Student: What is the starting design, and how does it sit on its target?

The target, an EboA domain-containing protein from Nonomuraea angiospora: MKEPAREWLAQAVRQVEADPYAIHRLFAQAERRGGPGARRALLKALGGDHAVIRKLYERGDTGERLAILSALPELDLGPAAVDLVEDALRANDARLVAAALGPYGSAWLDD

The starting minibinder: MSEYERELEKVQRALLEALRRARKSGKYEKAAEKLLEAVVEVDRSGESIEALERLKKTIDEVEAELA

Tutor: Two binder helices lie against the target's helices and loops from E86 to D111. Residues numbered 86 or above here belong to the target, and lower ones to the binder. All structures and outcomes are computed, with no experiment behind them.

Student: The first round pairs Y4F with D43E. Y4 has no steady contact, while D43 touches A94 near the similarly charged D93.

Tutor: That is expected to be a weaker binder, with no reliable placement on the target. Glutamate keeps the negative charge, so any repulsion from D93 probably remains.

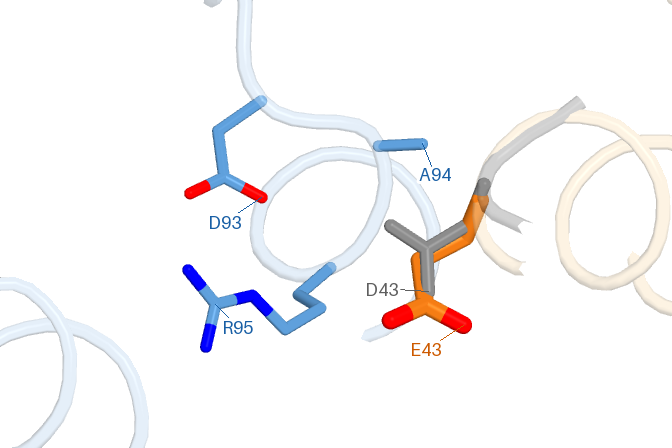
D43E near D93, A94 and R95, with old side chains gray, new ones orange and target residues blue. These views use one predicted model apiece and draw its polar contacts as dashes; a bond that most other predictions lack is treated as absent in the text.

Student: What about L19V with R23K? L19 packs against L89 and L101. R23 touches W108 and L109, hydrogen-bonds to the backbone of S106, A107 and L109, and forms a salt bridge with D110.

Tutor: Predicted binding weakens, and the pose is uncertain. Valine is shorter, and lysine offers fewer hydrogen-bond donors than arginine; either could matter.

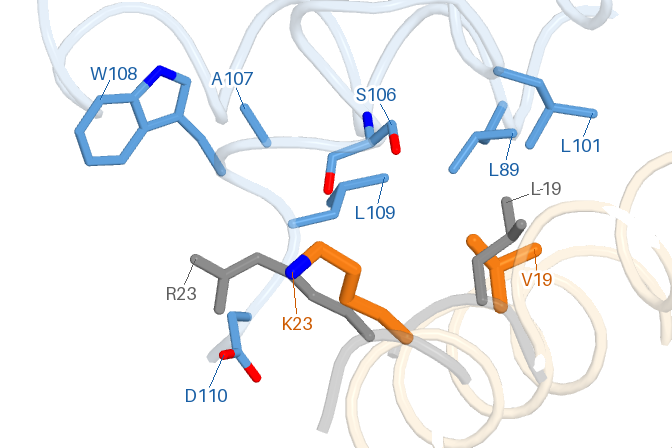
R23K and L19V with L89, L101 and S106 through D110.

Student: And L19W, at that leucine contact, with L35I, where L35 grazes L101?

Tutor: Again a weaker binder is expected, without a dependable pose. Tryptophan may be too bulky beside L89 and L101.

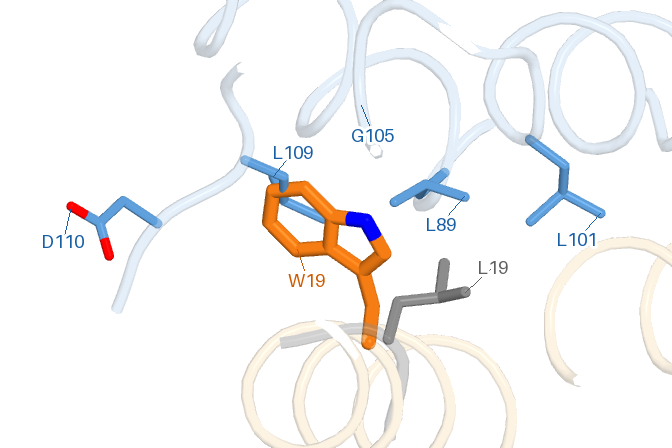
L19W overlaid on the baseline pose, near L89, L101 and L109.

Student: R23Q changes the partner of D110, and V39K changes a valine resting on A94, V97 and A98.

Tutor: This variant is expected to be a much weaker binder and finds no convincing position. Glutamine cannot form the salt bridge, and lysine brings charge to a nonpolar patch, so both are suspects.

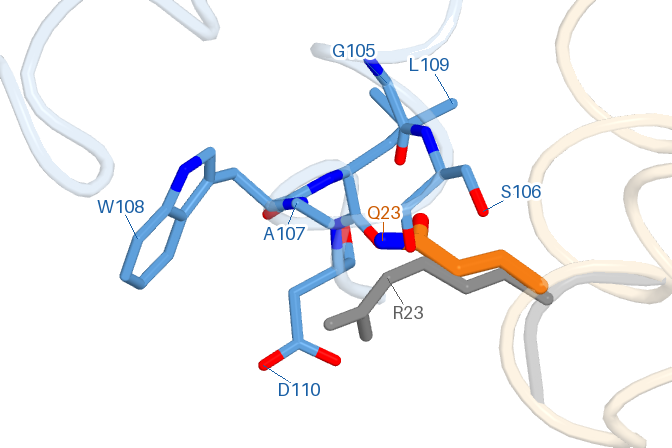
R23Q overlaid on the baseline pose, beside G105 through D110.

Student: How about K24R and A32V? K24 only brushes D111, and A32 only brushes L101.

Tutor: Expect a weaker binder, its placement unresolved. Such faint contacts do not explain the loss.

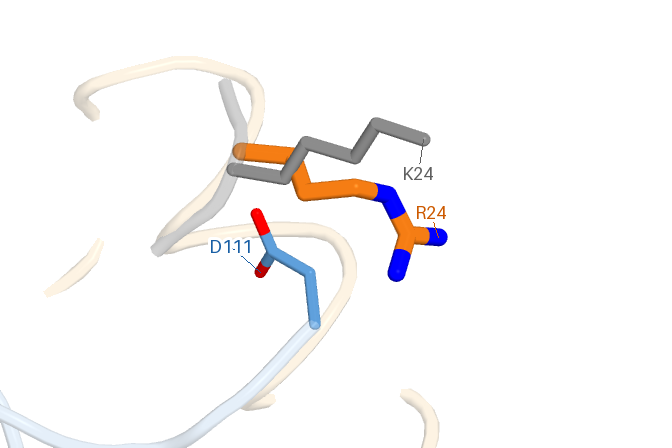
K24R beside D111.

Student: Q12S comes with R23Y. Q12 lies against R90 and hydrogen-bonds to the backbone of A91, while R23 holds the stretch around L109.

Tutor: The prediction is weaker binding, with no trustworthy pose. Serine may not reach as far, and tyrosine lacks the charge that suits D110.

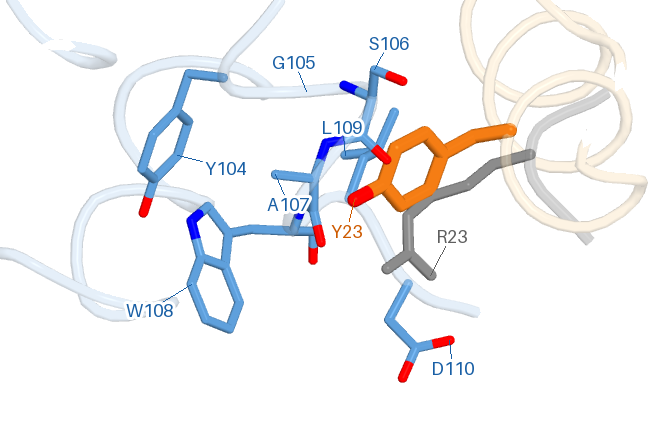
R23Y overlaid on the baseline pose, beside Y104 through D110.

Student: What if Q12H changes that R90 contact, and L36K changes the leucine against A98 and L101?

Tutor: It is expected to bind about as well, so the baseline stays. H12 packs against L89 and R90 and hydrogen-bonds to the R90 backbone. K36 still touches A98 and L101, perhaps because its hydrocarbon stem can stand in for leucine.

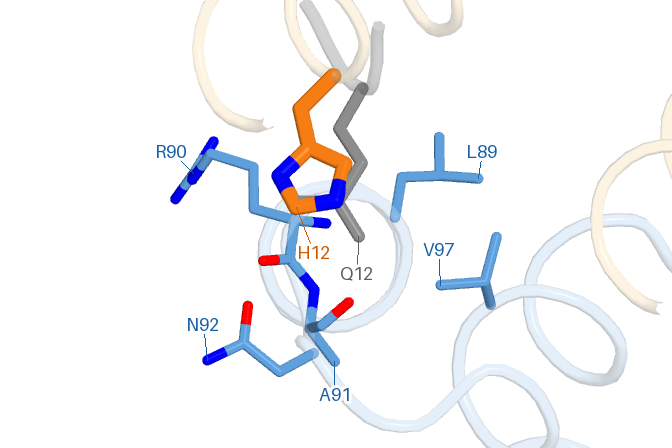
Q12H among L89 through N92 and V97.

Student: Take L19I with Y28W. L19 meets L89 and L101; Y28 lies against G105 and S106 and hydrogen-bonds to the G102 backbone.

Tutor: A much weaker binder is expected, and no pose is reliable. Isoleucine branches closer to the backbone and tryptophan enlarges the ring, but this round cannot separate their effects.

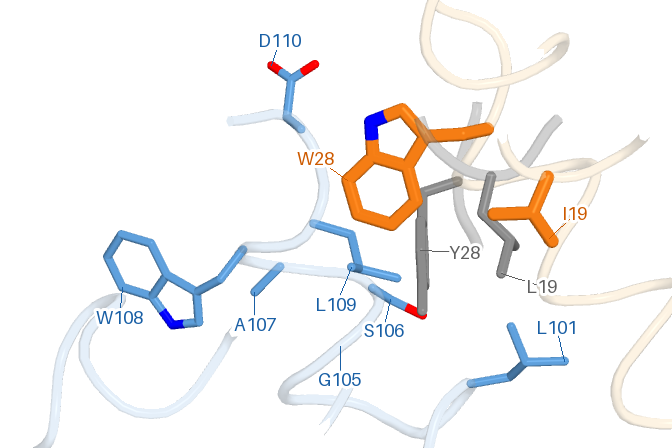
Y28W and L19I with L101 and G105 through D110.

Student: And R23I, at the D110 salt bridge, with A32G, at the edge of L101?

Tutor: The pair is expected to make a weaker binder, with uncertain docking. Isoleucine's side chain cannot hydrogen-bond, and glycine may loosen the helix.

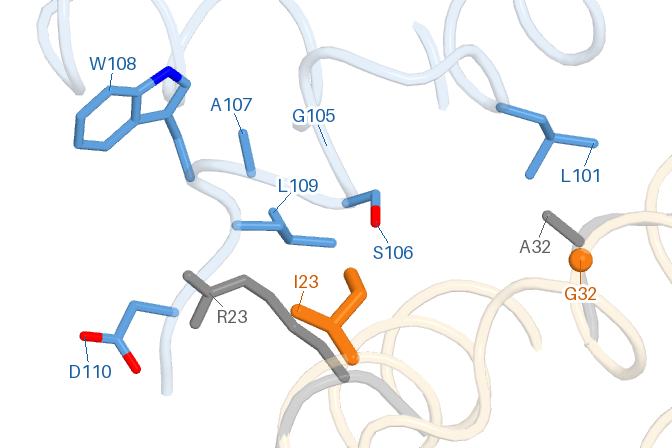
R23I and A32G overlaid on the baseline pose, near L101 and G105 through D110.

Student: L19W and L36M replace two leucines that both touch L101.

Tutor: Modelled binding is weaker, and no pose stands out. L19W has now lost with two different partners, which suggests a poor fit for its ring.

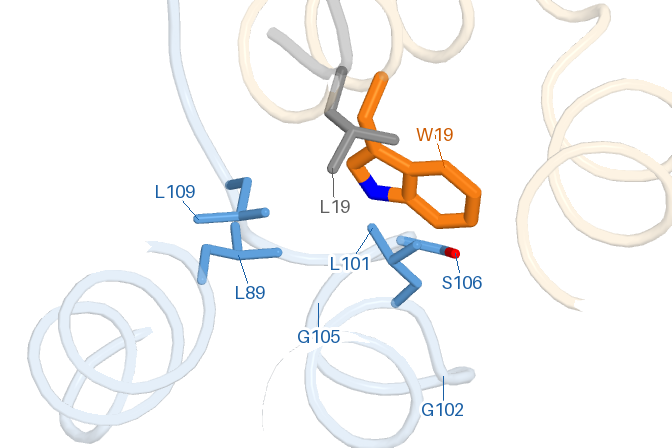
L19W near L89, L101, G102 and L109.

Student: What happens when L19Y and R23H change the L89 and D110 contacts together?

Tutor: That gives a far weaker predicted binder, lacking a credible pose. Tyrosine adds bulk and a hydroxyl to a greasy site, while histidine is shorter than arginine and mostly uncharged.

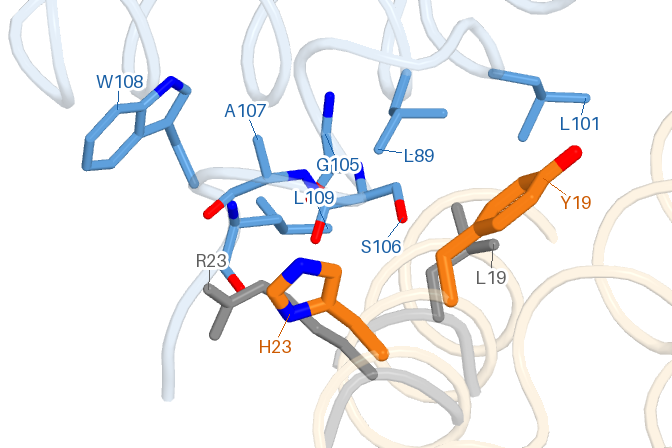
R23H and L19Y overlaid on the baseline pose, near L89, L101 and G105 through L109.

Student: Suppose R23H comes instead with Y28F, at the tyrosine bonded to G102.

Tutor: It is expected to be a weaker binder than the baseline, with a doubtful pose. Phenylalanine lacks the hydroxyl, so polar contacts may be lost at both positions.

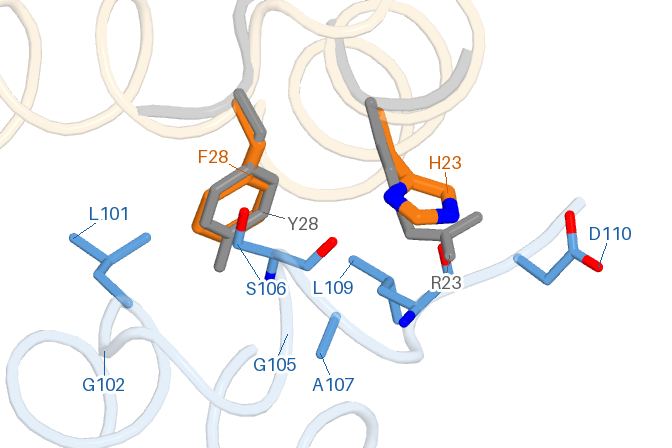
R23H and Y28F overlaid on the baseline pose, near G102, S106 and D110.

Student: And L15V with L19T? L15 skims L89 and V97, beside the L19 contact with L89 and L101.

Tutor: Binding is predicted to weaken, and placement is unclear. Both side chains shrink, possibly leaving that hydrophobic patch poorly covered.

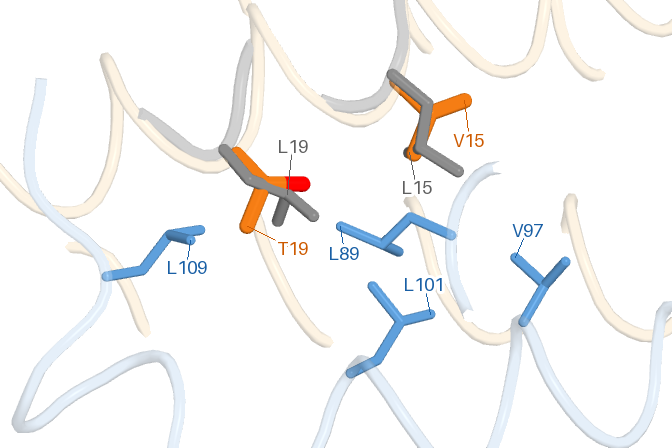
L19T and L15V overlaid on the baseline pose, near L89, V97, L101 and L109.

Student: Y28F, at the G102 contact, now joins D43G, at the aspartate on A94 near D93.

Tutor: A weaker binder is expected here too, with no settled pose. Removing the like charge is apparently not enough to offset the lost hydroxyl or a more flexible helix.

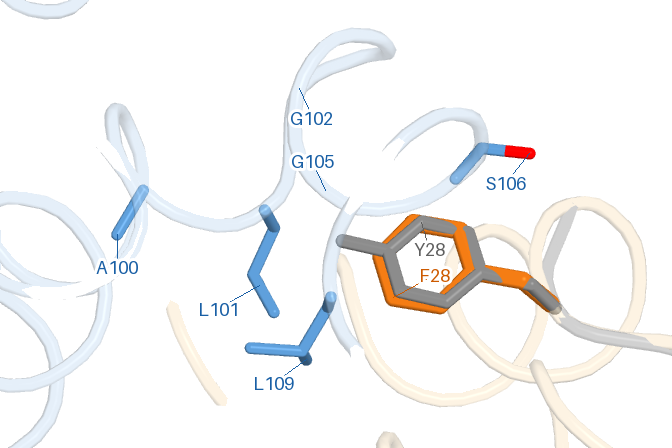
Y28F overlaid on the baseline pose, near L101, G102, G105 and S106.

Student: What of L19Y, facing L89 and L101, with R20H? R20 forms a salt bridge with E86 and touches L109.

Tutor: Predicted binding falls sharply, and the pose is unreliable. Histidine probably gives up the salt bridge, though tyrosine could be the trouble.

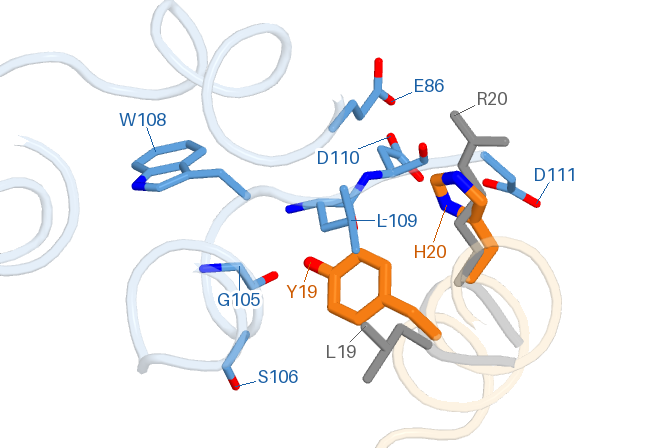
L19Y and R20H overlaid on the baseline pose, near E86, L109 and D110.

Student: Then L19Y with R20K, at the same two contacts?

Tutor: This too is expected to be a much weaker binder, with no clear placement. Keeping the positive charge brings no rescue, and L19Y is common to three large losses, which points toward the tyrosine.

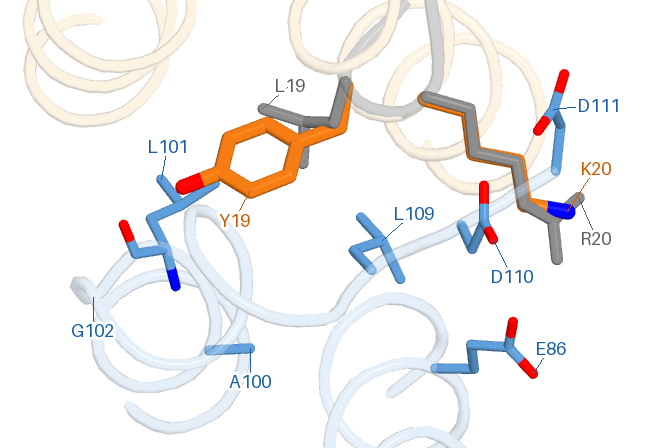
L19Y and R20K overlaid on the baseline pose, near E86, L101 and L109.

Student: Consider L8K with Y28W. L8 rests against N92, and Y28 contacts G102, G105 and S106.

Tutor: This is expected to be a much stronger binder, and it becomes the baseline. K8 hydrogen-bonds to N92. W28 hydrogen-bonds to the L101 backbone and packs against L101, G105, S106 and L109. Elsewhere, D43 gains a hydrogen bond to the A94 backbone, and L16 loses touch with L89.

A polar partner plausibly suits N92, and the larger ring covers more surface, but neither replacement can claim the gain alone. Since Y28W also appeared in the loss with L19I, isoleucine now looks the likelier culprit there.

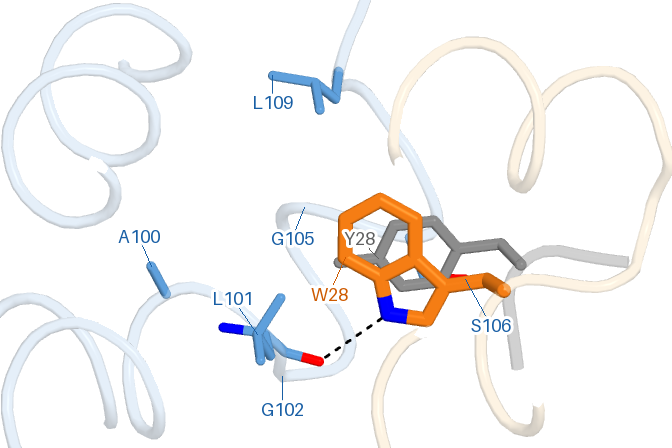
Y28W with A100 through G102, G105, S106 and L109.

Student: On that baseline, what about L15F and R20K? L15 just reaches L89. R20 forms a salt bridge with E86, touches L109, D110 and D111, and hydrogen-bonds to the D110 backbone.

Tutor: A stronger binder is expected, and both replacements are kept. F15 packs against L89 and V97, while K20 retains the arginine's contacts except the E86 salt bridge. Fuller hydrophobic packing may outweigh that loss, though the two effects are not separated.

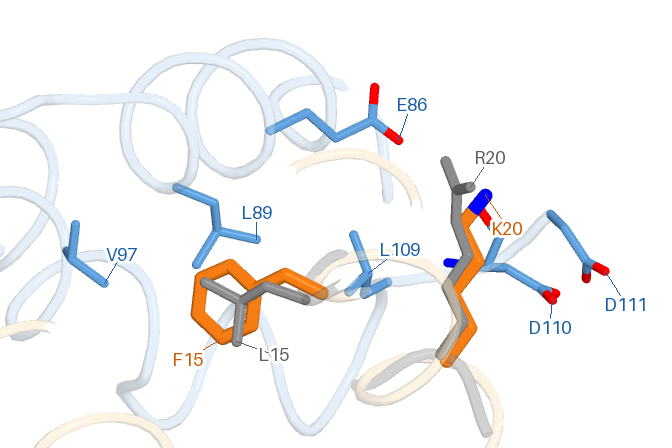
R20K and L15F with E86, L89, V97 and L109 through D111.

Student: Which design comes out best overall?

Tutor: The one carrying L8K, L15F, R20K and Y28W. It has a confidently modelled interface and is expected to be a much stronger binder than the start.

Its sequence: MSEYEREKEKVQRAFLEALKRARKSGKWEKAAEKLLEAVVEVDRSGESIEALERLKKTIDEVEAELA

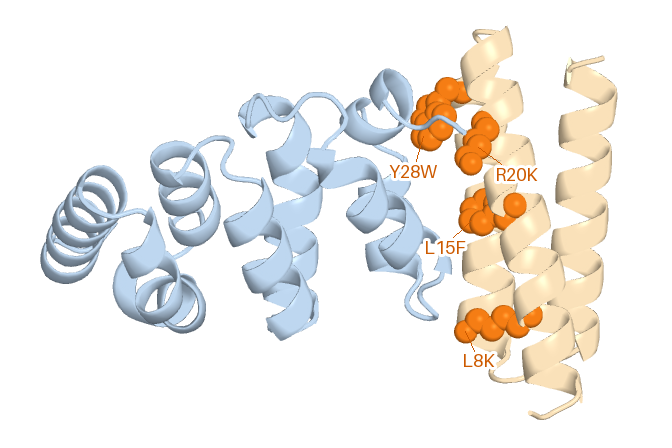
The final complex, with the target pale blue, the binder pale orange and changed side chains as orange spheres.

Student: So what does this target want from a binder?

Tutor: The predictions favor hydrophobic cover over L89, V97 and L101, supplied by F15 and L19 with help from L36 and V39, and a broad ring at 28 that also hydrogen-bonds to the target backbone. Around that core, they favor polar side chains at 8 and 12, facing N92 and R90, and positive ones at 20, 23 and 24, near D110 and D111.

Keep leucine at 19 and arginine at 23, since every variant changing either is predicted to be weaker, even with similar side chains. Above all, avoid tyrosine at 19, and be wary of phenylalanine at 28 or lysine at 39. Replacements always come in pairs here, so each single-position preference remains an inference.